# Mutating a nanobody against a Psychrosphaera VanZ-like protein

The surface covered by this nanobody is a largely helical, hydrophobic face of a VanZ-like domain-containing protein from Psychrosphaera, bordered by charged side chains. All structures and outcomes described here came from computation, and no affinity was measured.

Target sequence: MTKFRLTSQVLLAIFTTIATYYFLVPIDNIGPGIPHFDKFAHFIVFFSLSFFFMNGVSENVKTTLIVALVYGATIELLQGSLPYRSASLPDLIADMVGAIAYLLLHPKLLAFFKAK

Starting nanobody: DVQLVESGGGLVQPGGSLRLSCAYSGSLSSFNLMDWYRQAPGKERELVAGILSYGLLNADSTNYADSVKGRFTISRDSAKNTVYLQMNSLKPEDTAVYYCNAATLRGLDVEEYWGQGTQVTVSS

The predicted pose of the binder on its target:
């Protein structure tokens, strides 16, 4: 097991924990009210989670998408149960776009590191 | 433990064609880079063609050395776990041992696998 694989697993756990906290706190505790900040945040979080997951756990495309969908859907369901949050299909879409964006980058990283 | 087996090499006249096959076995990531290299006697091994898999559908990216562009075509049949190199308009300077190479990422480390090589000879 490479040090990078183990590090990615640890960072996945830490980052997921932090992301879950911020997805579930009151919205006025986060960000400056920038338009579409919440969609951008969903994209970046899921892009980053996919990076850690694929490099630490599994490179399988289907597995990565299923895990991202399950996590994203779980977050939306939890938000829907909170009085200060609501479930949002556009947020789930942004989540999945972020995950897919990393999936498209991952093979380019392979080509880059092989050339190095 | 991925194993690569090349086939399809042989003797052909200038202007002729050959199709090389590289069959792989074992557990190879769906995100992979399959390359063909060649090495002529007394020369360094050089990249001929590569095909980069995005793991979704048949969305692959191909790359060719300038010396073979327009004459060689790399392709993949994922159902058969096989990569092909179609070599047309062969020239004597294409004479070499051709090697199949597979690469994957594992924790940002590149893992490479090589075949045994297949001889291609272009001569009258």
């Amino acid at each position: 097991m490479t040090k990078f694989r183990l590090t990615s697993q640890v960072l996945l756990a830490i980052f997921t924990t932090i992301a879950t906290y911020y997805f579930l706190v009151p919205i006025d505790n986060i960000g400056p009210g920038i338009p579409h900040f919440d969609k951008f945040a969903h994209f970046i979080v899921f892009f980053s989670l996919s990076f850690f997951f694929m490099n630490g756990v599994s490179e399988n495309v289907k597995t990565t998408l299923i895990v991202a969908l399950v996590y994203g859907a779980t977050i939306e369901l939890l938000q829907g149960s909170l009085p200060y949050r609501s479930a949002s299909l556009p947020d789930l879409i942004a989540d999945m776009v972020g995950a897919i964006a990393y999936l498209l980058l991952h093979p380019k990283l392979l080509a880059f590191f092989k050339a190095k | 433990d991925v194993q690569l087996v090349e086939s399809g090499g042989g003797l052909v006249q200038p202007g002729g064609s050959l199709r090389l096959s590289c069959a792989y076995s074992g557990s190879l990531s769906s995100f992979n880079l399959m390359d063909w290299y060649r090495q002529a006697p007394g020369k360094e091994r050089e990249l001929v063609a590569g095909i980069l898999s995005y793991g979704l559908l048949n969305a692959d990216s191909t790359n060719y050395a300038d010396s073979v562009k327009g004459r060689f075509t790399i392709s993949r049949d994922s159902a058969k776990n096989t990569v092909y190199l179609q070599m047309n308009s062969l020239k004597p300077e294409d004479t070499a041992v051709y090697y199949c190479n597979a690469a994957t990422l594992r924790g940002l480390d590149v893992e490479e696998y090589w075949g045994q090589g297949t001889q291609v000879t272009v001569s009258s």

Residues are numbered sequentially along each chain, without an antibody numbering scheme. Each step mutated the best design so far, called the reference, and was compared with it.

## p.Tyr54Met

The p.Tyr54Met variant showed a large loss of predicted affinity. In CDR2, Tyr54 had rested against target Leu104 and Pro107 and hydrogen-bonded to Lys108. Methionine offers neither ring nor hydroxyl, and the complex could not be modelled reliably.

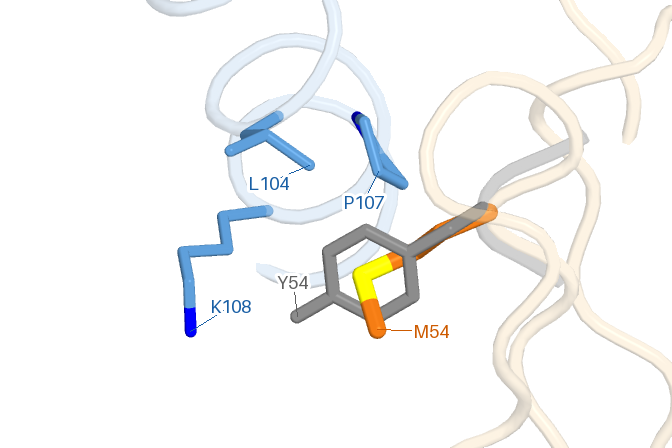
The p.Tyr54Met variant is laid onto the earlier pose beside target Leu104, Pro107 and Lys108, with the old side chain gray, the new one orange and target residues blue. Dashes in these pictures mark polar contacts in a single prediction; the discussion ignores those that don't recur across predictions.

## p.Ser53Thr + p.Leu105Phe + p.Glu112Asp

With p.Ser53Thr + p.Leu105Phe + p.Glu112Asp, predicted affinity fell. Ser53 had only grazed the target, whereas in CDR3 Leu105 lay against target Leu109, Leu110 and Phe113, and Glu112 formed a salt bridge with target Lys114. No dependable pose emerged, and the three effects could not be separated.

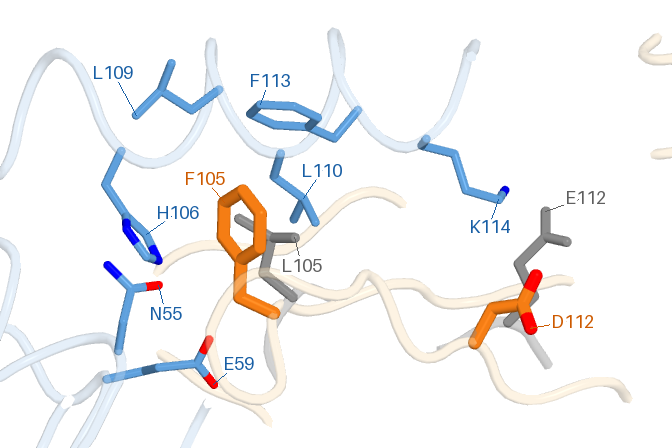
The p.Leu105Phe and p.Glu112Asp mutations are shown with target Leu109, Leu110, Phe113 and Lys114.

## p.Tyr54Ser

The modelled interface of p.Tyr54Ser was likely worse than that of the reference, and its pose was uncertain. Serine retains a hydroxyl but little reach or surface, suggesting that the tyrosine ring mattered against target Leu104 and Pro107.

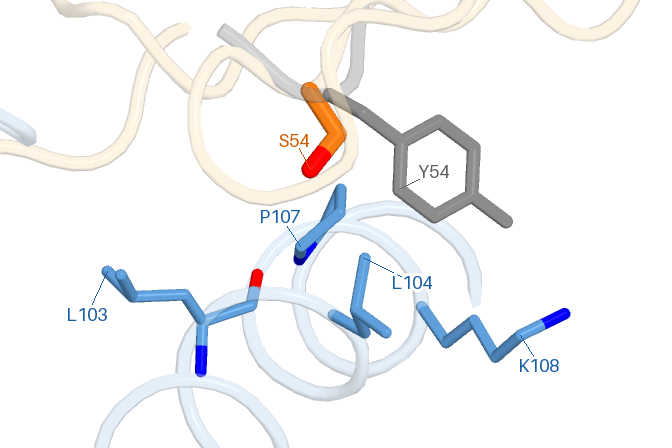
The p.Tyr54Ser variant is laid onto the earlier pose near target Leu104, Pro107 and Lys108.

## p.Phe31Asn

The p.Phe31Asn variant was predicted to bind more strongly and became the reference. In CDR1, Phe31 had touched target Met54, Glu59, Val61, Leu103, His106 and Pro107. Asparagine kept to Pro107 and a hydrogen bond with His106. Elsewhere, binder Leu56 reached target Leu104, the binder Leu105 backbone bonded to target His106, and binder Arg106 paired with target Glu59. The smaller side chain may have let the neighbouring loops settle.

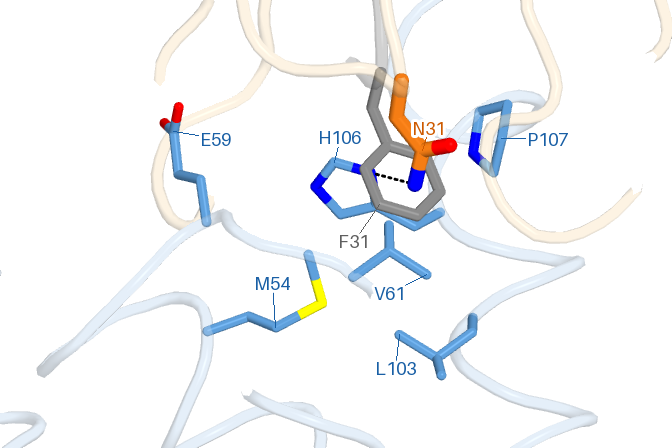
The p.Phe31Asn mutation is shown with target Met54, Glu59, Val61, Leu103, His106 and Pro107.

## p.Glu112Asp

Alone, p.Glu112Asp left predicted affinity at parity and was not retained. The shorter acid preserved the salt bridge to target Lys114, so charge appeared to matter more than length. This hinted that the earlier triple mutant had suffered from its other mutations.

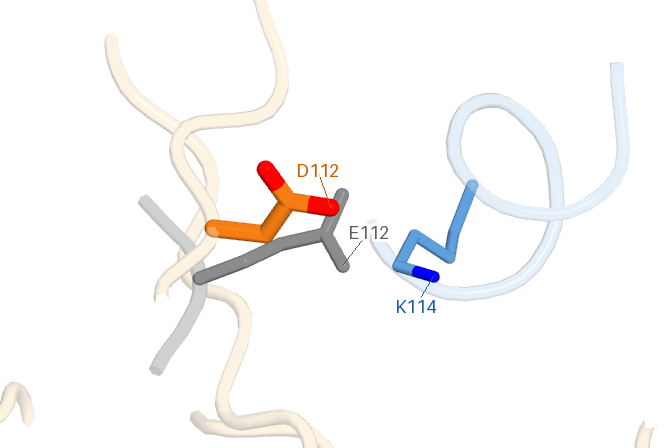
The p.Glu112Asp mutation is shown with target Lys114.

## p.Leu108Lys

When the binder received p.Leu108Lys, its computed affinity held steady, and the reference stood. Leu108 in CDR3 had contacted target Phe51 and Phe113; lysine kept only Phe113. Its aliphatic stem, together with new packing by binder Leu52, Leu56 and Leu105, may have compensated.

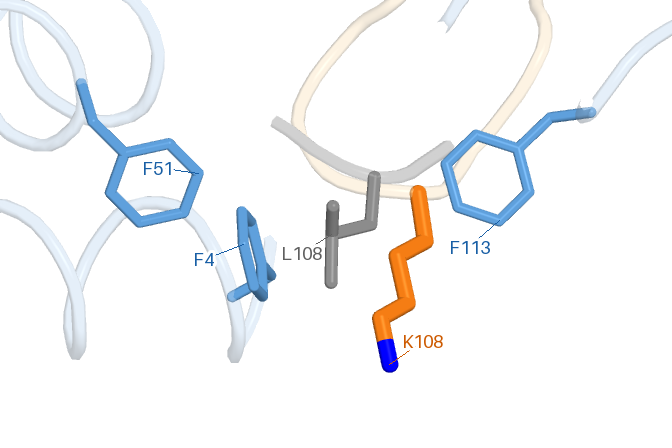
The p.Leu108Lys mutation is shown with target Phe4, Phe51 and Phe113.

## p.Leu56Val + p.Gly107Glu + p.Asp109Ser

The modelled interface of p.Leu56Val + p.Gly107Glu + p.Asp109Ser was likely better than that of the reference, and all three mutations were carried forward. Val56 in CDR2 stayed on target Val61 and Leu104, exchanging Ile100 for Leu103. In CDR3, Gly107 had made a backbone hydrogen bond to target Asn55; glutamate instead bonded to Thr2 and lay against Phe4 and Arg5. Ser109 gave up a marginal contact with target Phe4, and both binder hydrogen bonds to target His106 disappeared. An acid beside target Arg5 was chemically plausible, but no single mutation could be credited.

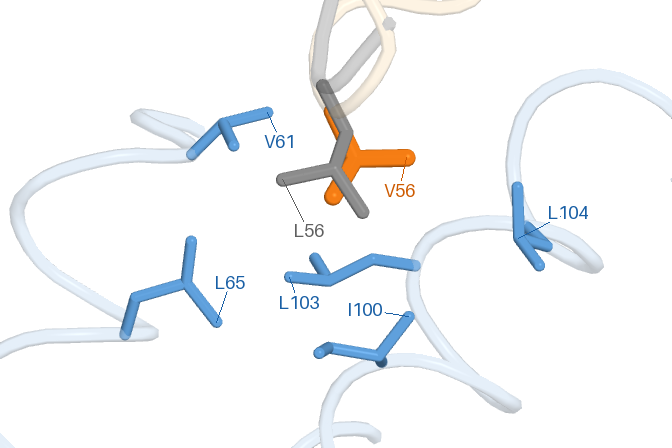
The p.Leu56Val mutation is shown with target Val61, Ile100, Leu103 and Leu104.

## p.Tyr54Phe + p.Arg106Tyr + p.Val110Leu

In the p.Tyr54Phe + p.Arg106Tyr + p.Val110Leu variant, predicted binding was much weaker, and no reliable pose was found. The mutations removed the Tyr54 hydroxyl, took away the charge that paired with target Glu59, and enlarged a CDR3 valine seated against target Leu110, Phe113 and Lys114. Any of these could have contributed.

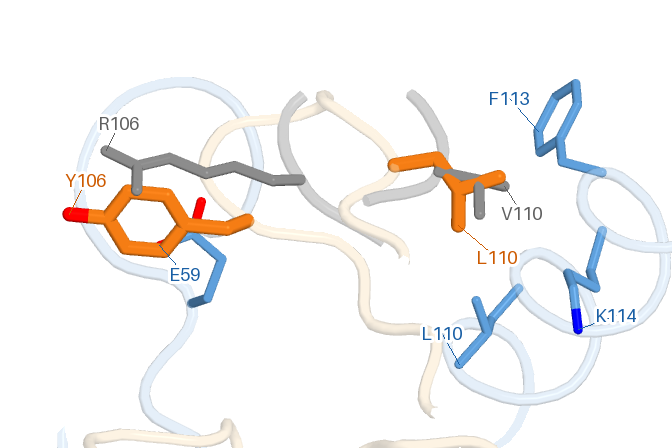
The p.Val110Leu and p.Arg106Tyr mutations are laid onto the earlier pose with target Glu59, Leu110, Phe113 and Lys114.

## p.Leu52Ile

The p.Leu52Ile variant suffered a large loss of predicted affinity. Leu52 in CDR2 had packed against target Pro107, whereas isoleucine merely brushed Pro107 and Ala111. Binder Tyr54 lost target Leu104, and framework Tyr37 lost its hydrogen bond to target Lys114. Branching nearer the backbone probably disturbed the fit, despite new CDR3 hydrogen bonds to target Ser8 and Glu59.

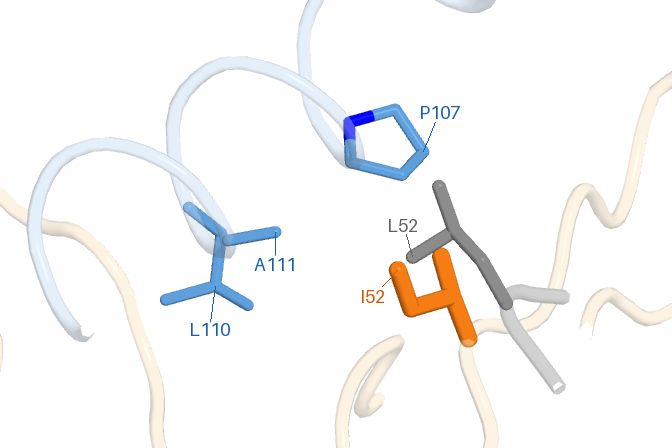
The p.Leu52Ile mutation is shown with target Pro107, Leu110 and Ala111.

## p.Tyr54Ala + p.Ala103Leu + p.Leu108Asn

With p.Tyr54Ala + p.Ala103Leu + p.Leu108Asn, predicted affinity fell sharply and the pose became uncertain. The binder lost its ring at position 54, gained bulk where Ala103 met target Lys114, and put an amide where leucine had touched target Phe4, Phe51 and Phe113. The result agreed with earlier Tyr54 replacements without isolating that position.

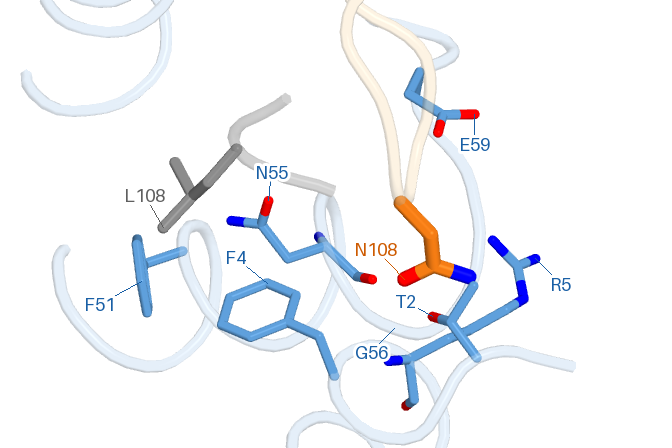
The p.Leu108Asn mutation is laid onto the earlier pose near target Phe4, Phe51 and Asn55.

## p.Asn31Asp

The modelled interface of p.Asn31Asp was likely better, making this variant the reference. Aspartate touched target His106 and Pro107 just as asparagine had, while binder Leu108 gained contact with target Asn55. A negative charge might suit the neighbouring histidine, but no salt bridge appeared, and the contacts did not clearly explain the gain.

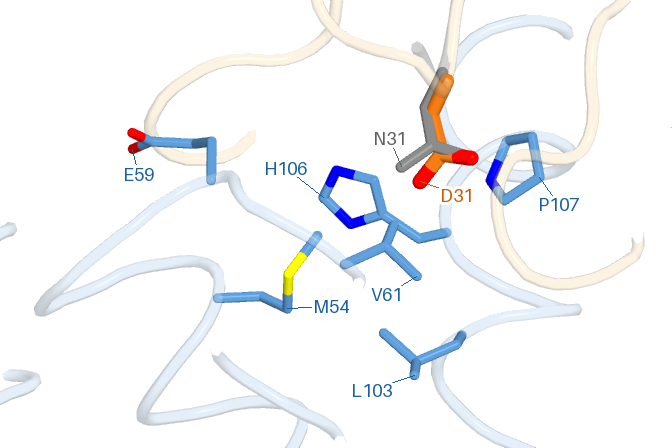
The p.Asn31Asp mutation is shown with target His106, Pro107 and nearby residues.

## p.Val110Trp

The p.Val110Trp variant was predicted to bind much more weakly. Tryptophan kept target Phe113 and Lys114 but lost Leu110, and binder Leu108 left target Asn55. The indole was probably too large for the space valine had occupied.

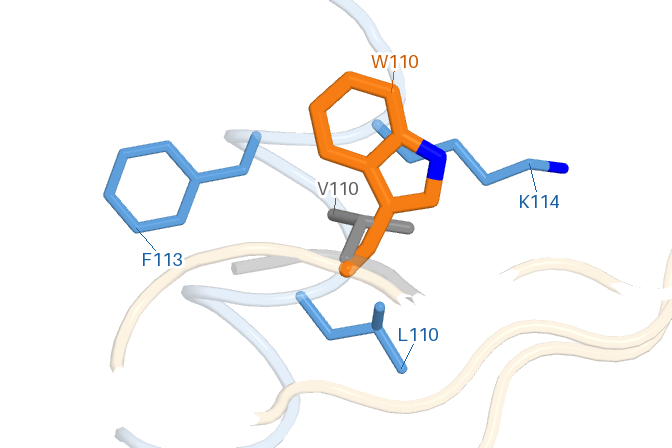
The p.Val110Trp mutation is shown with target Leu110, Phe113 and Lys114.

## p.Ser29Arg

The p.Ser29Arg variant brought a large loss of predicted affinity. Ser29 in CDR1 had by now only grazed target Glu59, and arginine skimmed target residues 57 to 60 without forming a salt bridge. Some new contacts appeared, but binder Asp31, Tyr54 and Glu107 lost their packing on target Pro107, packing on Leu104 and hydrogen bond to Thr2, respectively. The long side chain seemed to have shifted the binder.

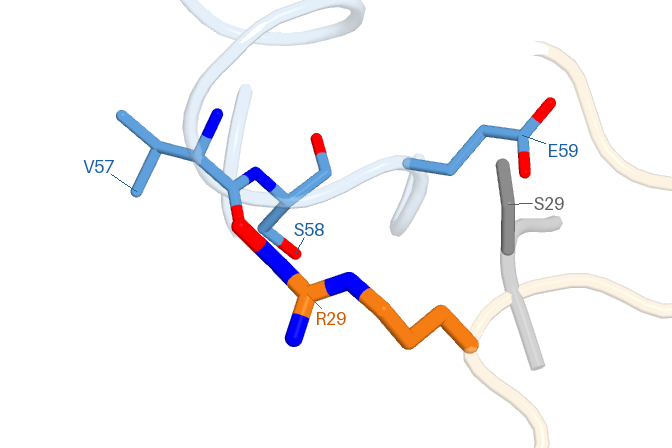
The p.Ser29Arg mutation is shown near target Val57, Ser58 and Glu59, with the old binder laid onto the new pose.

## p.Asp31Gly

After p.Asp31Gly, computed affinity fell steeply. Glycine abandoned target His106 and Pro107 and scarcely reached Leu110, while binder Val56 and Leu108 lost target Ile100 and Asn55, respectively. Smallness alone therefore seemed insufficient, and a short polar side chain may have steadied the loop.

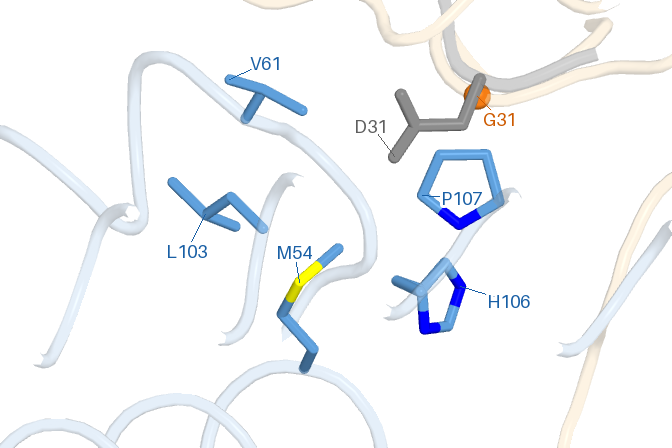
The p.Asp31Gly mutation is shown with target His106, Pro107 and nearby residues.

## p.Ser29Arg + p.Asp31Tyr + p.Leu108Ala

The modelled interface of p.Ser29Arg + p.Asp31Tyr + p.Leu108Ala was likely far worse than that of the reference. Neither new CDR1 residue held a lasting contact, and alanine kept target Phe4 but lost Phe51, Asn55 and Phe113. Since p.Ser29Arg was damaging alone, the cost of the other two remained unknown.

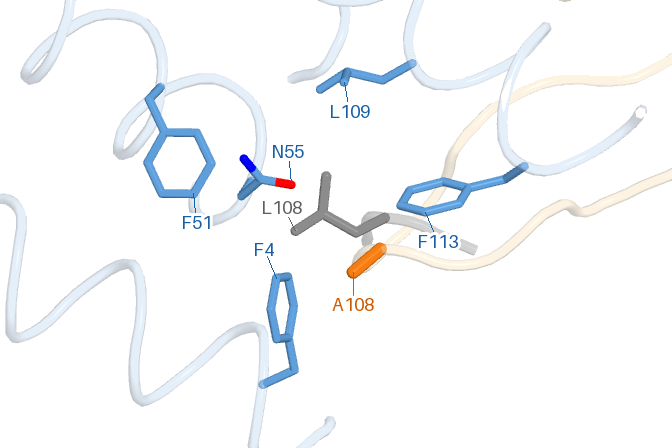
The p.Leu108Ala mutation is shown with target Phe4, Phe51, Asn55 and Phe113.

## p.Asp31Glu + p.Asn32Gln + p.Leu108Met

In the p.Asp31Glu + p.Asn32Gln + p.Leu108Met variant, predicted binding was weaker. Glu31 added target Val61 to His106 and Pro107, and position 32 remained marginal to target Leu110. Met108 kept leucine's partners, adding target Leu109 and a backbone hydrogen bond to Asn55. These broader contacts left the decline unexplained.

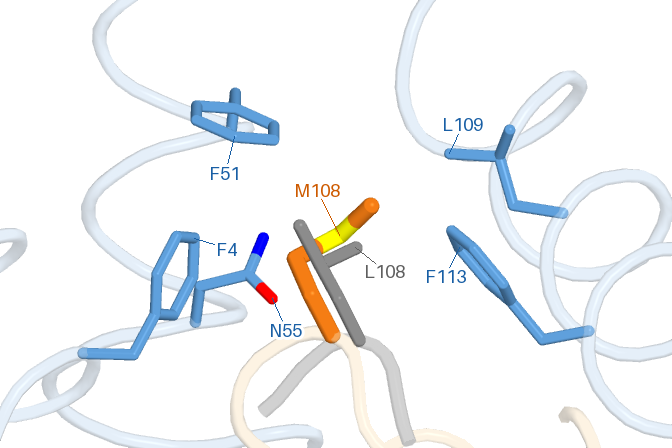
The p.Leu108Met mutation is shown with target Phe4, Phe51, Asn55, Leu109 and Phe113.

## p.Ser30Ala

The p.Ser30Ala variant left predicted affinity essentially unchanged and was not kept. Serine in CDR1 had only brushed target Val61, and alanine made no stable contact, suggesting that the hydroxyl contributed little.

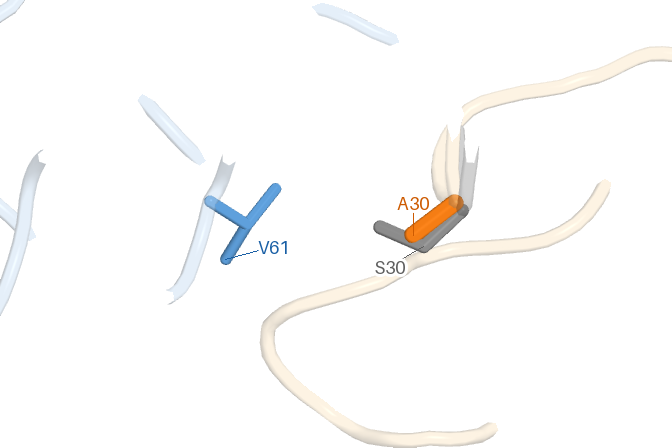
The p.Ser30Ala mutation is shown with target Val61.

## p.Ser29Lys + p.Leu52Pro + p.Glu112Tyr

With p.Ser29Lys + p.Leu52Pro + p.Glu112Tyr, predicted affinity dropped greatly. The binder adopted another pose, in which Lys29 found no steady partner and position 52 had left target Pro107 and Ala111. Tyr112, unable to form the salt bridge to target Lys114, hydrogen-bonded to Glu59 and lay against Lys108. Losing two anchors together may have caused the move.

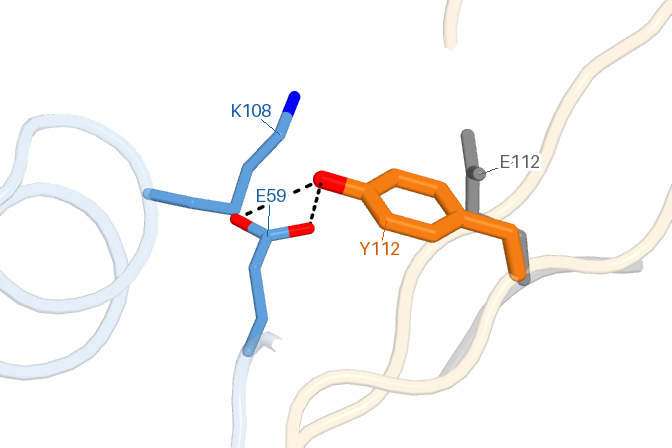
The p.Glu112Tyr mutation is shown with target Glu59 and Lys108, with the old binder laid onto the new pose.

## The resulting design and the target's preferences

The best design carried p.Phe31Asp + p.Leu56Val + p.Gly107Glu + p.Asp109Ser. Its interface was modelled with confidence, and its predicted binding far exceeded that of the starting nanobody.

Final sequence: DVQLVESGGGLVQPGGSLRLSCAYSGSLSSDNLMDWYRQAPGKERELVAGILSYGVLNADSTNYADSVKGRFTISRDSAKNTVYLQMNSLKPEDTAVYYCNAATLRELSVEEYWGQGTQVTVSS

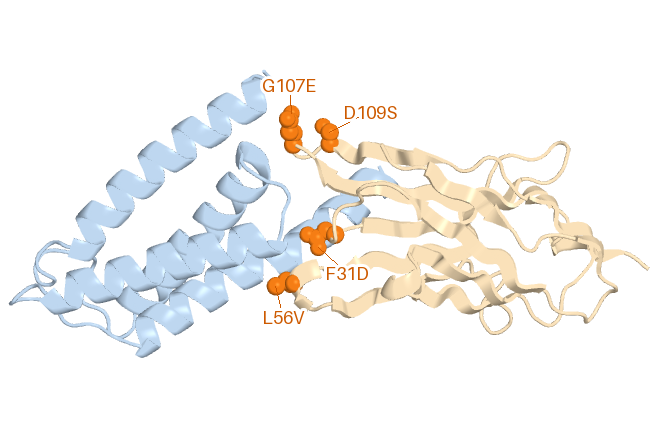
The whole final complex is shown with the target pale blue, the binder pale orange and side chains that differ from the start as orange spheres.

The predictions favored closely fitted packing along the target helix from Leu103 to Lys114. On the binder, this meant leucine at 52 and tyrosine at 54 around target Pro107, and a short polar residue at 31, preferably aspartate, beside target His106. Val56 covered target Val61, Leu103 and Leu104, while Leu105, Leu108 and a compact Val110 surrounded target Phe113. Position 108 also tolerated lysine.

Complementary charges bordered this packing. Target Lys114 was held by binder Asp35, Tyr37, Asn101 and an acid at 112, where either length served. Binder Arg106 paired with target Glu59 and binder Glu107 with target Arg5, although neither pair was tested alone.

The predictions disfavored replacing binder Tyr54, isoleucine at 52, arginine at 29, glycine or phenylalanine at 31, and tryptophan at 110. Additional contacts did not in themselves improve predicted binding, particularly when established ones were displaced.